The target was a bacterial DUF306 domain-containing protein.

Target sequence: MPRALVFSALVLGLGMVGCQKPSPIVGTWNTTASVKGITFKSVATFEADGTYQEVSTSQIPGAQLTATDMGTWKLEGDKLTCTLTDIVWTFSGTTSERQKAAQERFEKNKQKLLENANAKPTHPIKWNGSNEFTLTDDGVQQVYVKEK

Starting minibinder sequence: MSSEEIYEELEKKLKKLKEKYKDNPEAKALIEFVEFQNEQMRKFKGRKNSILPRPFFGAASLFYEELDEYSEIKDELKEIMDKIFDLFLE

This is the structural model for those sequences.
Amino acid sequence: MPRALVFSALVLGLGMVGCQKPSPIVGTWNTTASVKGITFKSVATFEADGTYQEVSTSQIPGAQLTATDMGTWKLEGDKLTCTLTDIVWTFSGTTSERQKAAQERFEKNKQKLLENANAKPTHPIKWNGSNEFTLTDDGVQQVYVKEK
Amino acid sequence: MSSEEIYEELEKKLKKLKEKYKDNPEAKALIEFVEFQNEQMRKFKGRKNSILPRPFFGAASLFYEELDEYSEIKDELKEIMDKIFDLFLE
């Protein structure tokens, strides 16, 4: 009986480990940037099940690029890891022929673009309250603001 | 060709094209935007996980295809820009 009670306490302790609160990063976040003639808006979604998606829209002269990054996320302390399983680019706002040609160049290079994205998948983040974090990628900062 | 030689060749071709089209505002704007895109791709080579470099690769791809109205510009730049795309993906 005493050994059964100790075992029961250990089982309860293991069960308590499984009752964790959702990560503070779970949700949908916005970031924007602008560099000489290109505007950039991104929406990142982190699901509680560990799935990740980020949709980026770049306004460029005479066209628009929509890029979708898909994969998984993990947050360990202040280190965010996003491991991509797929990237999809869509070109719009110009002729069908030009969009097809640009799409073909993306498709030709997709595997290298995906490999390059996964070469350094972990980035430090810094919280500013519960509704904002800054991601640093090789010295470049992106401020993500939680979508309401 | 080395990375430095590739970009030196690009700079020479862009200088030639800028002079040729100096009195054509649309062509001049296209040439200057190609210059800017390639400078960004050069600057961001080696930042593989950065969101910013990928839009420049995509924008450069579209702008190159938009040069069909200026076939001489496209013909002058085609080979060197193909090498630059390869450098970016290394």

All structures and outcomes described here were predicted by computation, and none was measured in an experiment.

Round 1 made the mutation E66D in the starting design, the first reference. Binder Glu66, in helix 3, formed a salt bridge with target Arg98. The variant was predicted to bind worse, and it could not be placed reliably on the target. Aspartate keeps the charge but is one carbon shorter, so it may have lacked the necessary reach.

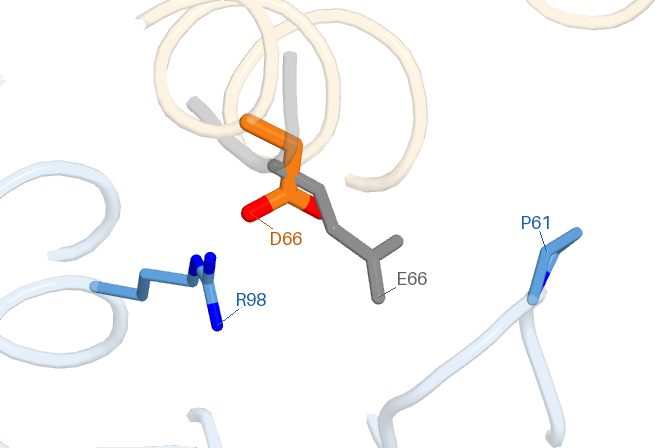
E66D near target Pro61 and Arg98, with the old side chain in gray, the new one in orange and target residues in blue. Only one of the repeated predictions is pictured each time, with dashes for its possible hydrogen bonds; a bond that most other predictions lack is treated as absent in the text.

Round 2 combined F85L and L89K in binder helix 4. Phe85 lay against target Arg105, and Leu89 against target Asn109, Lys112 and Leu113. The pair was expected to hurt, and the binding geometry became uncertain. A lysine beside target Lys112 could have traded nonpolar contact for repulsion, although the smaller residue at 85 may also have contributed.

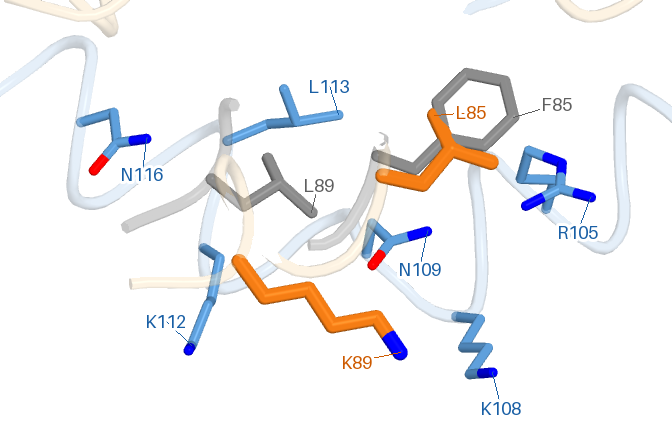
L89K and F85L laid onto the earlier design's pose, near target Arg105, Asn109, Lys112 and Leu113.

Round 3 paired N49D with E65Q. Binder Asn49, in the loop before helix 3, hydrogen-bonded to the backbone of target Ala117 and Lys120, while binder Glu65 touched target Ala101. This design was expected to be a weaker binder, and no dependable complex emerged. One mutation added a negative charge near target Asp137 and Asp138, and the other removed one from a basic region, so either could have been unfavorable.

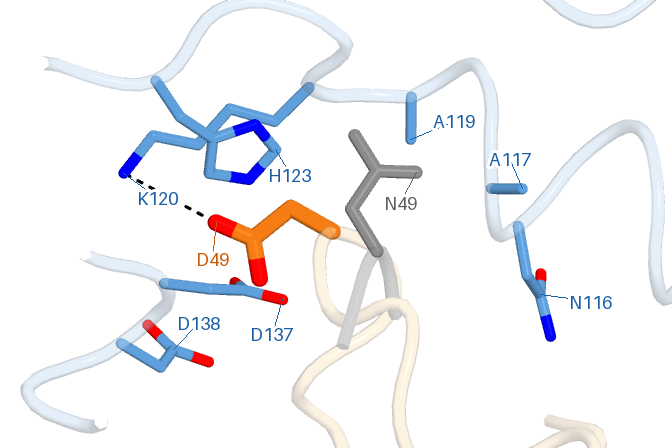
N49D with target Asn116, Ala117, Lys120, Asp137 and Asp138.

Round 4 introduced G58R and L62F in helix 3. Binder Gly58 only grazed target Leu65, Trp89 and Phe91, whereas Leu62 nestled among target Ile60, Ala63, Phe91 and Ala102. The mutations were expected to reduce affinity and left the binder's placement in doubt. Both added bulk against a hydrophobic surface, which suggested crowding, perhaps worsened by burial of the arginine's charge.

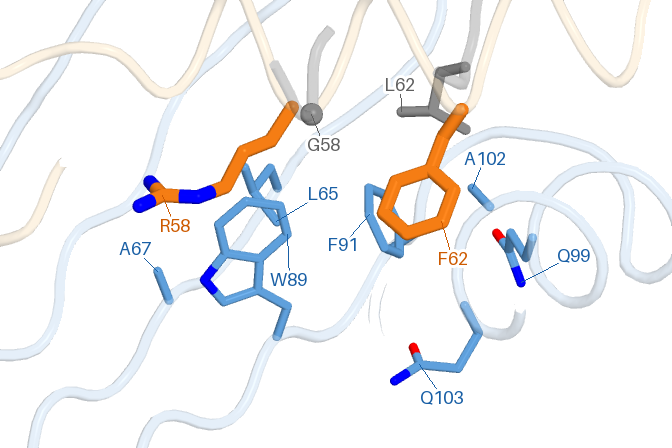
L62F and G58R laid onto the earlier design's pose, near target Leu65, Trp89, Phe91 and Ala102.

Round 5 tested P55R alone, early in helix 3, where the binder's proline rested on target Phe40. The variant was expected to be a much stronger binder and became the reference. Arg55 retained Phe40, reached target Ser56 and Ala67, and formed a salt bridge with target Asp69. Arginine probably suited this strand surface because its long stem could cover nonpolar groups while its tip reached polar ones.

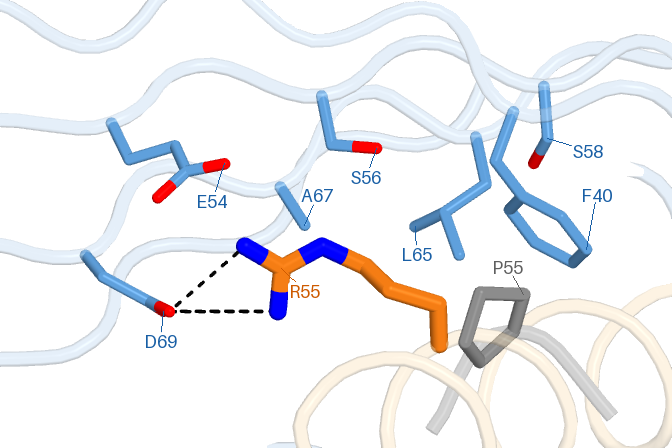
P55R with target Phe40, Ser56, Ala67 and Asp69.

Round 6 made R55H and L62I. Binder Arg55 held the contacts just described, and Leu62 still sat among target Ile60, Ala63, Phe91 and Ala102. The result was predicted to bind worse than the reference. His55 hydrogen-bonded to target Ser58 but lost the salt bridge, and Ile62 left target Ile60 for Thr94 and Arg98. The missing charge was a plausible cause, though the altered shape at 62 could not be excluded.

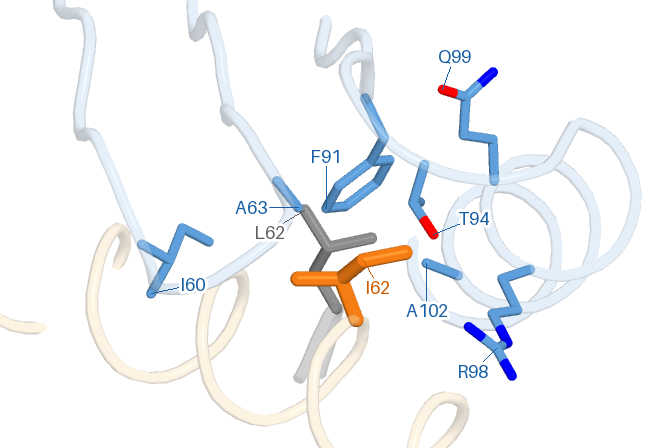
L62I with target Ile60, Ala63, Phe91, Thr94, Arg98 and Ala102.

Round 7 combined I51K and F85M. Binder Ile51, at the start of helix 3, hydrogen-bonded through its backbone to target Asp137, and Phe85 leaned on target Arg105. Together the mutations were expected to enhance affinity, and both entered the reference. Lys51 kept the backbone bond and added a salt bridge to target Glu54 and a hydrogen bond to target Tyr144, while Met85 made no persistent contact. A positive charge in this acidic region was the likelier benefit, although neither mutation was tested alone and binder Arg54 lost its salt bridge to target Asp69.

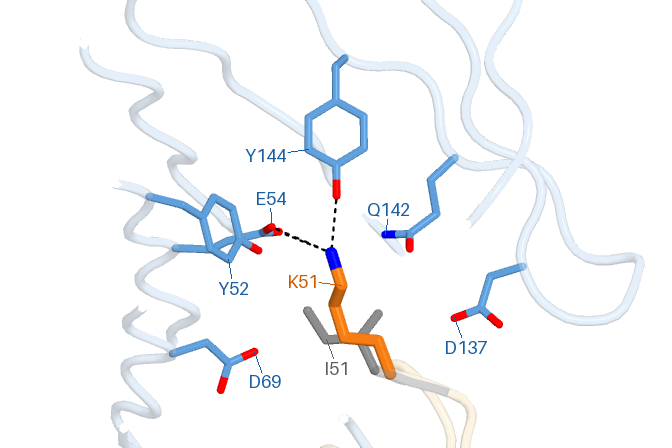
I51K with target Glu54, Asp69, Asp137 and Tyr144.

Round 8 tried K43E and K48H. Binder Lys43, in helix 2, lay near the like charge of target Lys36, and Lys48, in the following loop, touched target Asn116. The pair was expected to hurt. Glu43 did form a salt bridge with Lys36, and His48 still met Asn116, so these contacts did not explain the outcome. Losses elsewhere, including binder Asn49's hydrogen bond to the Asn116 backbone, may have mattered.

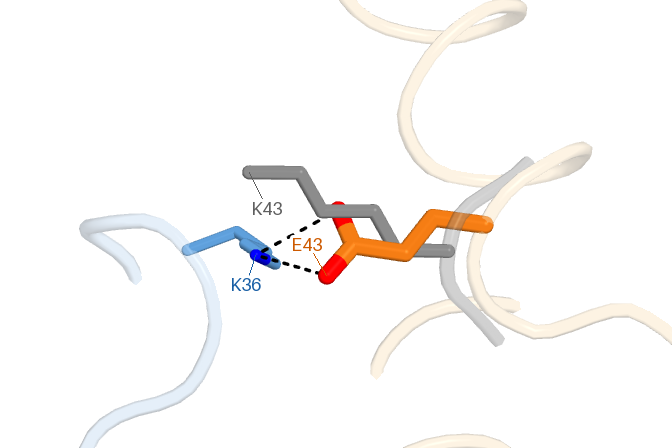
K43E beside target Lys36.

Round 9 joined L62F with L89D. Binder Leu62 contacted target Ile60, Ala63, Gln64, Leu65 and Phe91, and Leu89 contacted target Asn109, Lys112 and Leu113. This variant was predicted to bind far worse. The binder shifted, bringing Phe62 against target Trp89, Arg105, Phe106, Asn109 and Leu113, and leaving Asp89 without a lasting partner. The ring may not have fitted the leucine's site, but a hydrophobic contact at 89 was sacrificed at the same time.

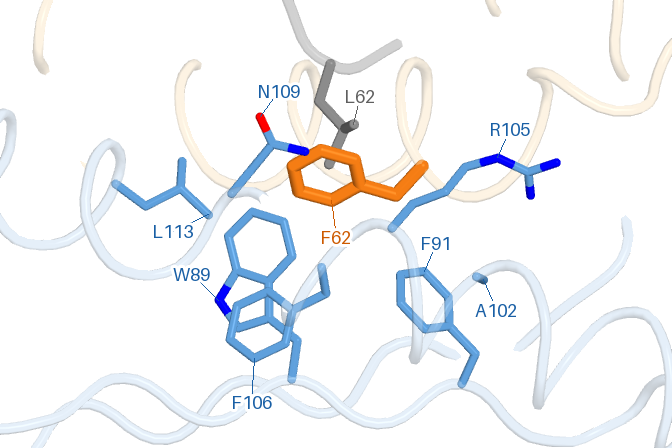
L62F, with the old binder laid onto the new pose, near target Trp89, Phe91, Arg105, Phe106 and Leu113.

Round 10 brought together R54K and L89N. Binder Arg54, in helix 3, now lay against target Ala117, and Leu89 retained its contacts around target Leu113. The mutations were expected to reduce affinity sharply, and no trustworthy arrangement of the complex was found. Asparagine is poorly suited to covering a leucine, and lysine lacks arginine's broad, flat tip, so packing may have suffered at either site.

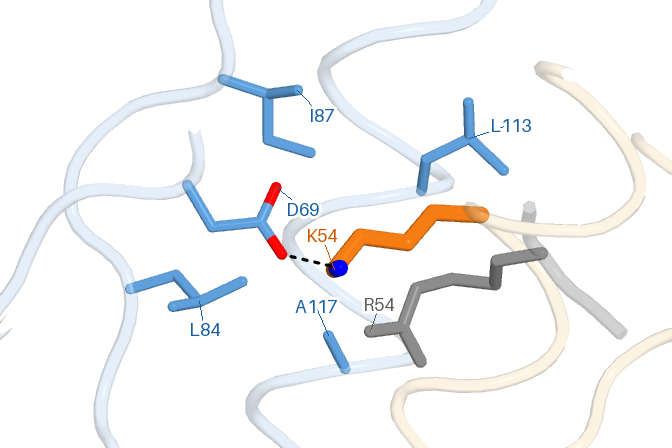
R54K with target Asp69, Ile87, Leu113 and Ala117.

Round 11 made F56A and E66Q in helix 3. Binder Phe56 covered target Val35, Ile38 and Phe40, while Glu66 had a hydrogen bond to target Thr94 and its salt bridge to Arg98. The design was expected to be a weaker binder. Ala56 only brushed Phe40, and Gln66 hydrogen-bonded to Thr94, Arg98 and the backbone of target Pro61 and Gly62. Those bonds apparently could not compensate for removing both an aromatic ring and a charge.

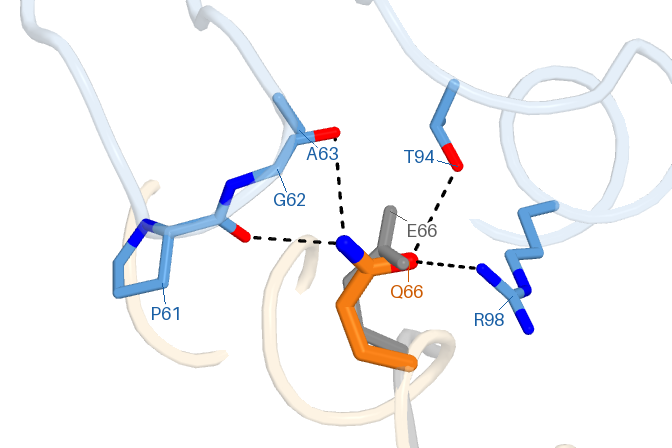
E66Q with target Pro61, Gly62, Thr94 and Arg98.

Round 12 tested S50L and R54I. Binder Ser50, in the loop, hydrogen-bonded to target Asp137, and Arg54 touched target Ala117. The pair was expected to hurt badly, and the binder had no well-defined position. Leucine could not replace the serine's hydrogen bond, and isoleucine offered neither the reach nor the charge of arginine, but their shares of the loss were unresolved.

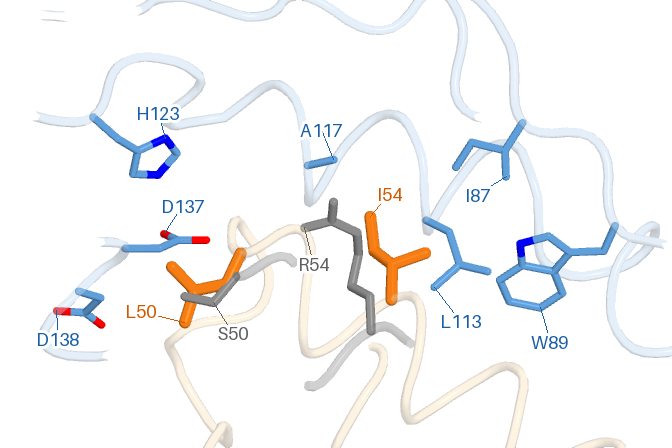
R54I and S50L with target Trp89, Leu113, Ala117, Asp137 and Asp138.

Round 13 combined R47N and E65M. Binder Arg47, in the loop, formed a salt bridge with target Asp138, while Glu65 formed one with target Arg105 and touched Ala101 and Ala102. The variant was predicted to bind much worse. Asn47 still touched Asp138, and Met65 lay against target Arg98 and Ala101, but the salt bridges were gone. Simple contact seemed a poor substitute for complementary charge at one or both sites.

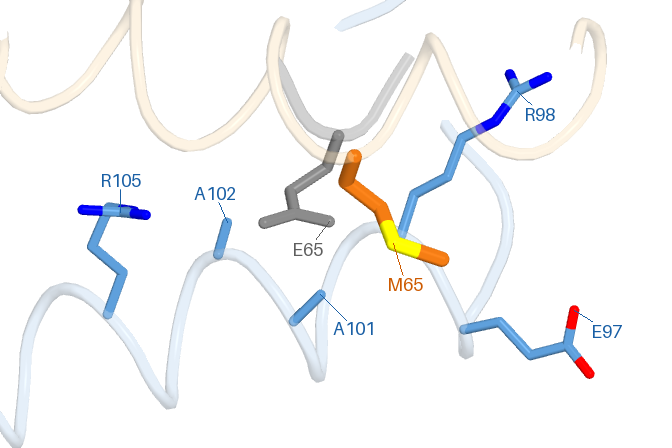
E65M with target Arg98, Ala101, Ala102 and Arg105.

Round 14 introduced Q40N and F57Y. Binder Gln40, in helix 2, touched target Val35 and Lys36, and Phe57, in helix 3, rested against target Trp89 and Leu113. The mutations were expected to help, and both were carried into the reference. Asn40 retained only Lys36, whereas Tyr57 preserved the ring's contacts and hydrogen-bonded to target Asn109. A hydroxyl reaching the polar edge of a hydrophobic patch offered a likely explanation, though its effect was not isolated.

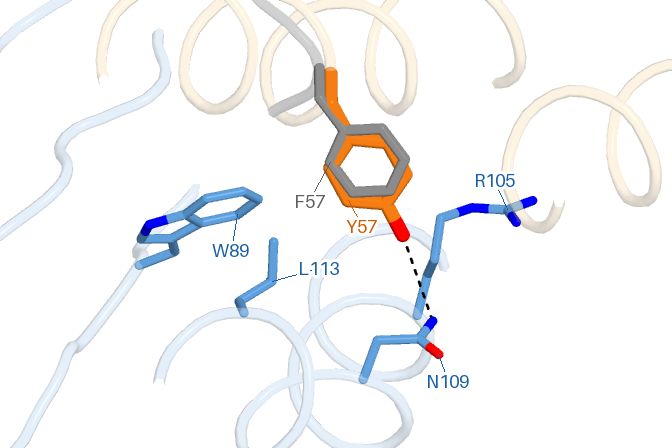
F57Y with target Trp89, Arg105, Asn109 and Leu113.

Round 15 paired F44G with L89E. Binder Phe44, in helix 2, covered target Val35 and Lys36, and Leu89 met target Asn109 and Leu113. This design was expected to be a far weaker binder. Gly44 made no sustained contact, while Glu89 gave up Leu113 for a salt bridge to target Arg105 and a hydrogen bond to Asn109. The polar gains probably failed to repay the lost hydrophobic surface, and glycine may also have loosened the helix.

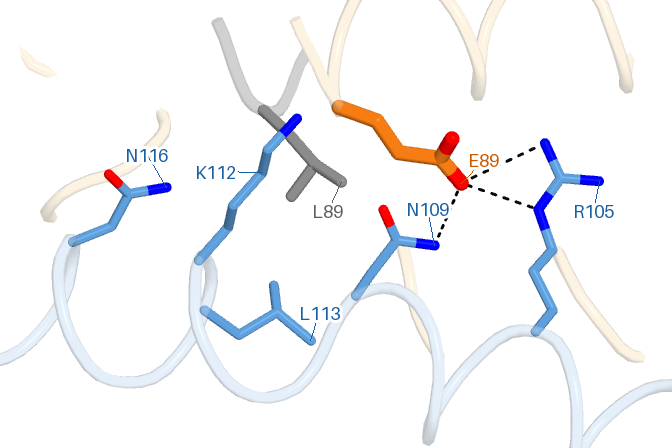
L89E with target Arg105, Asn109, Lys112 and Leu113.

Round 16 made N49S alone. Binder Asn49 hydrogen-bonded to the backbone of target Asn116 and touched target Lys120. Predicted binding was essentially unchanged, and the reference kept its asparagine. Ser49 still touched Lys120 but lacked the hydrogen bond, suggesting that the bond was dispensable. In hindsight, round 3 more likely suffered from its charge changes than from the loss of an amide at 49.

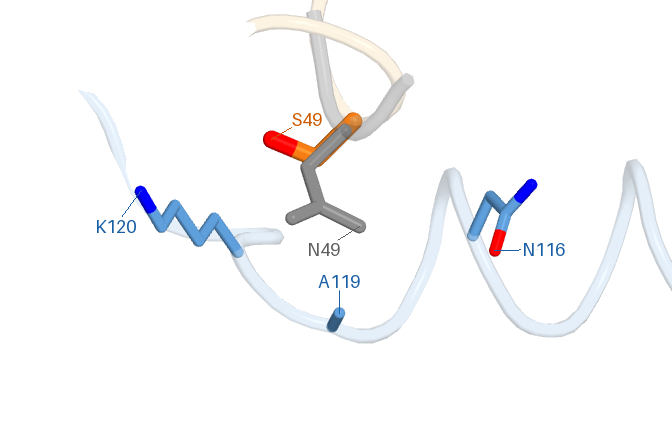
N49S with target Asn116, Ala119 and Lys120.

Round 17 tested Y57D, replacing the binder ring that lay against target Trp89 and Leu113 and hydrogen-bonded to Asn109. This single mutation was expected to reduce affinity greatly. Asp57 held no stable contact with the target. A short, charged side chain presumably left the hydrophobic patch uncovered and was costly to shield from water.

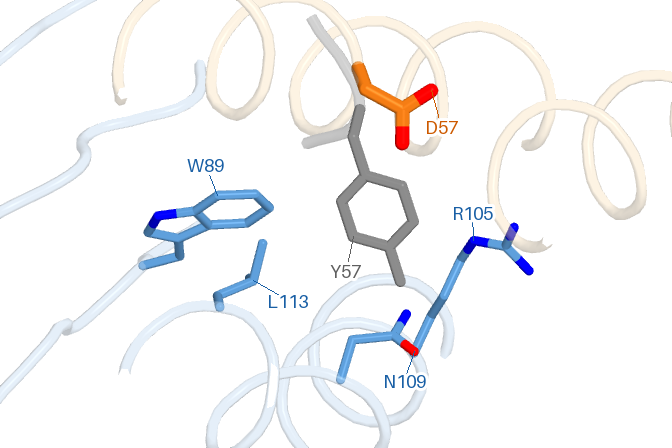
Y57D with target Trp89, Arg105, Asn109 and Leu113.

Round 18 combined Y57V and E65Y. Binder Tyr57 had the same partners as before, and Glu65 lay along target Arg98 and Ala101, with a backbone hydrogen bond to Arg98. The variant was predicted to bind worse. Val57 did not engage the target consistently, while Tyr65 touched target Arg98, Ala101 and Ala102. Read alongside Y57D, this suggested that position 57 needed size as well as nonpolar character, although the charge lost at 65 may also have counted.

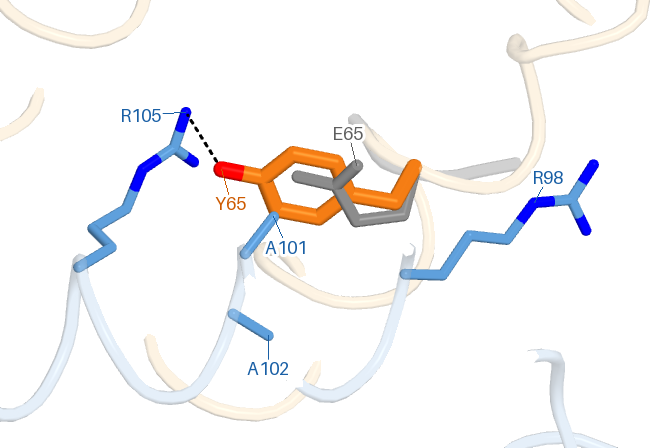
E65Y with target Arg98, Ala101, Ala102 and Arg105.

Round 19 made S61I and I73V. Binder Ser61, in helix 3, only skimmed target Ala102 and Arg105, and Ile73, in the next loop, had no regular contact with the target. The pair was expected to enhance affinity and became the reference. Ile61 fitted against target Trp89, Phe91, Ala102 and Arg105, while Val73 remained outside the interface. Filling an underused hydrophobic space was the probable benefit, though an indirect effect of Val73 remained possible.

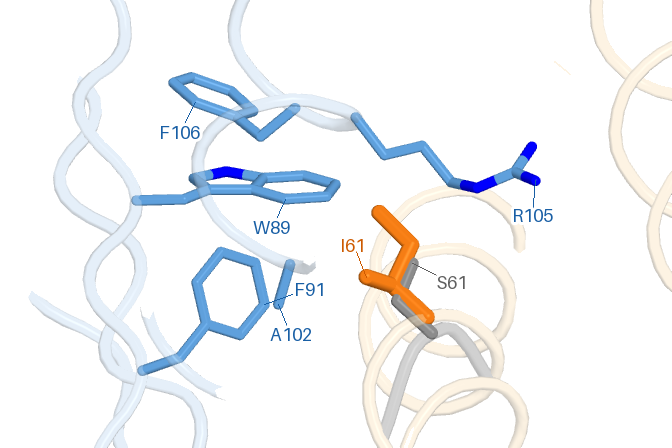
S61I with target Trp89, Phe91, Ala102, Arg105 and Phe106.

The round 19 design was the best overall, carrying Q40N, I51K, P55R, F57Y, S61I, I73V and F85M. It was predicted to bind far better than the starting design, and its interface was modelled with confidence.

Final sequence: MSSEEIYEELEKKLKKLKEKYKDNPEAKALIEFVEFQNENMRKFKGRKNSKLPRRFYGAAILFYEELDEYSEVKDELKEIMDKIMDLFLE

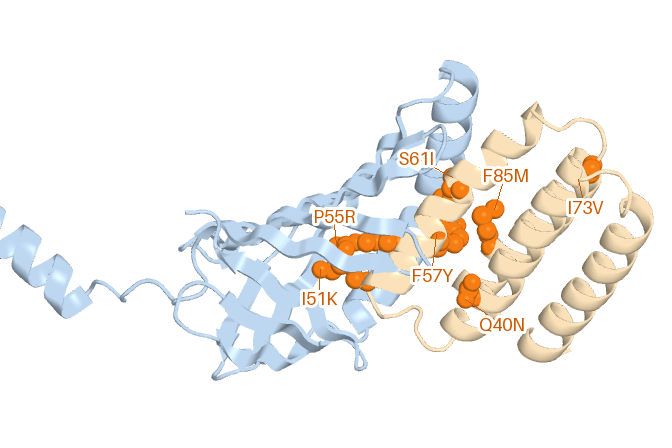
The final complex, with the target in pale blue, the binder in pale orange and side chains that differ from the start as orange spheres.

Taken together, the predictions favored a binder whose helix 3 covered the target's hydrophobic surface closely. This meant a large aromatic residue at binder position 57, against target Trp89 and Leu113, with tyrosine also reaching Asn109, and aliphatic residues at 61 and 62, around target Phe91. Binder Phe44 and Phe56 covered the region around target Val35, and Leu89 covered target Leu113.

Around that core, the predictions favored complementary charges. Binder Arg47 paired with target Asp138 and Lys51 with target Glu54, while Ser50 hydrogen-bonded to target Asp137. Arginine was preferred at 54, and at 55, where it gave the clearest single predicted gain and finally contacted target Phe40 and Ser56, although its salt bridge did not persist. Acidic binder residues faced the target's basic helix, with Glu65 and Glu69 at Arg98, and Asp82 and Asp86 at Arg105. Glutamate was also preferred at 66, while position 49 tolerated serine.

The predictions disfavored shortening Glu66 and putting aspartate at 57. On the less direct evidence of paired mutations, they also disfavored added bulk at 58 and 62, small residues at 44, 56 and 57, polar or charged residues at 89, and removal of the charges at 47, 55 and 65. A new salt bridge or hydrogen bond did not by itself ensure better predicted binding, particularly when hydrophobic contact was given up alongside it.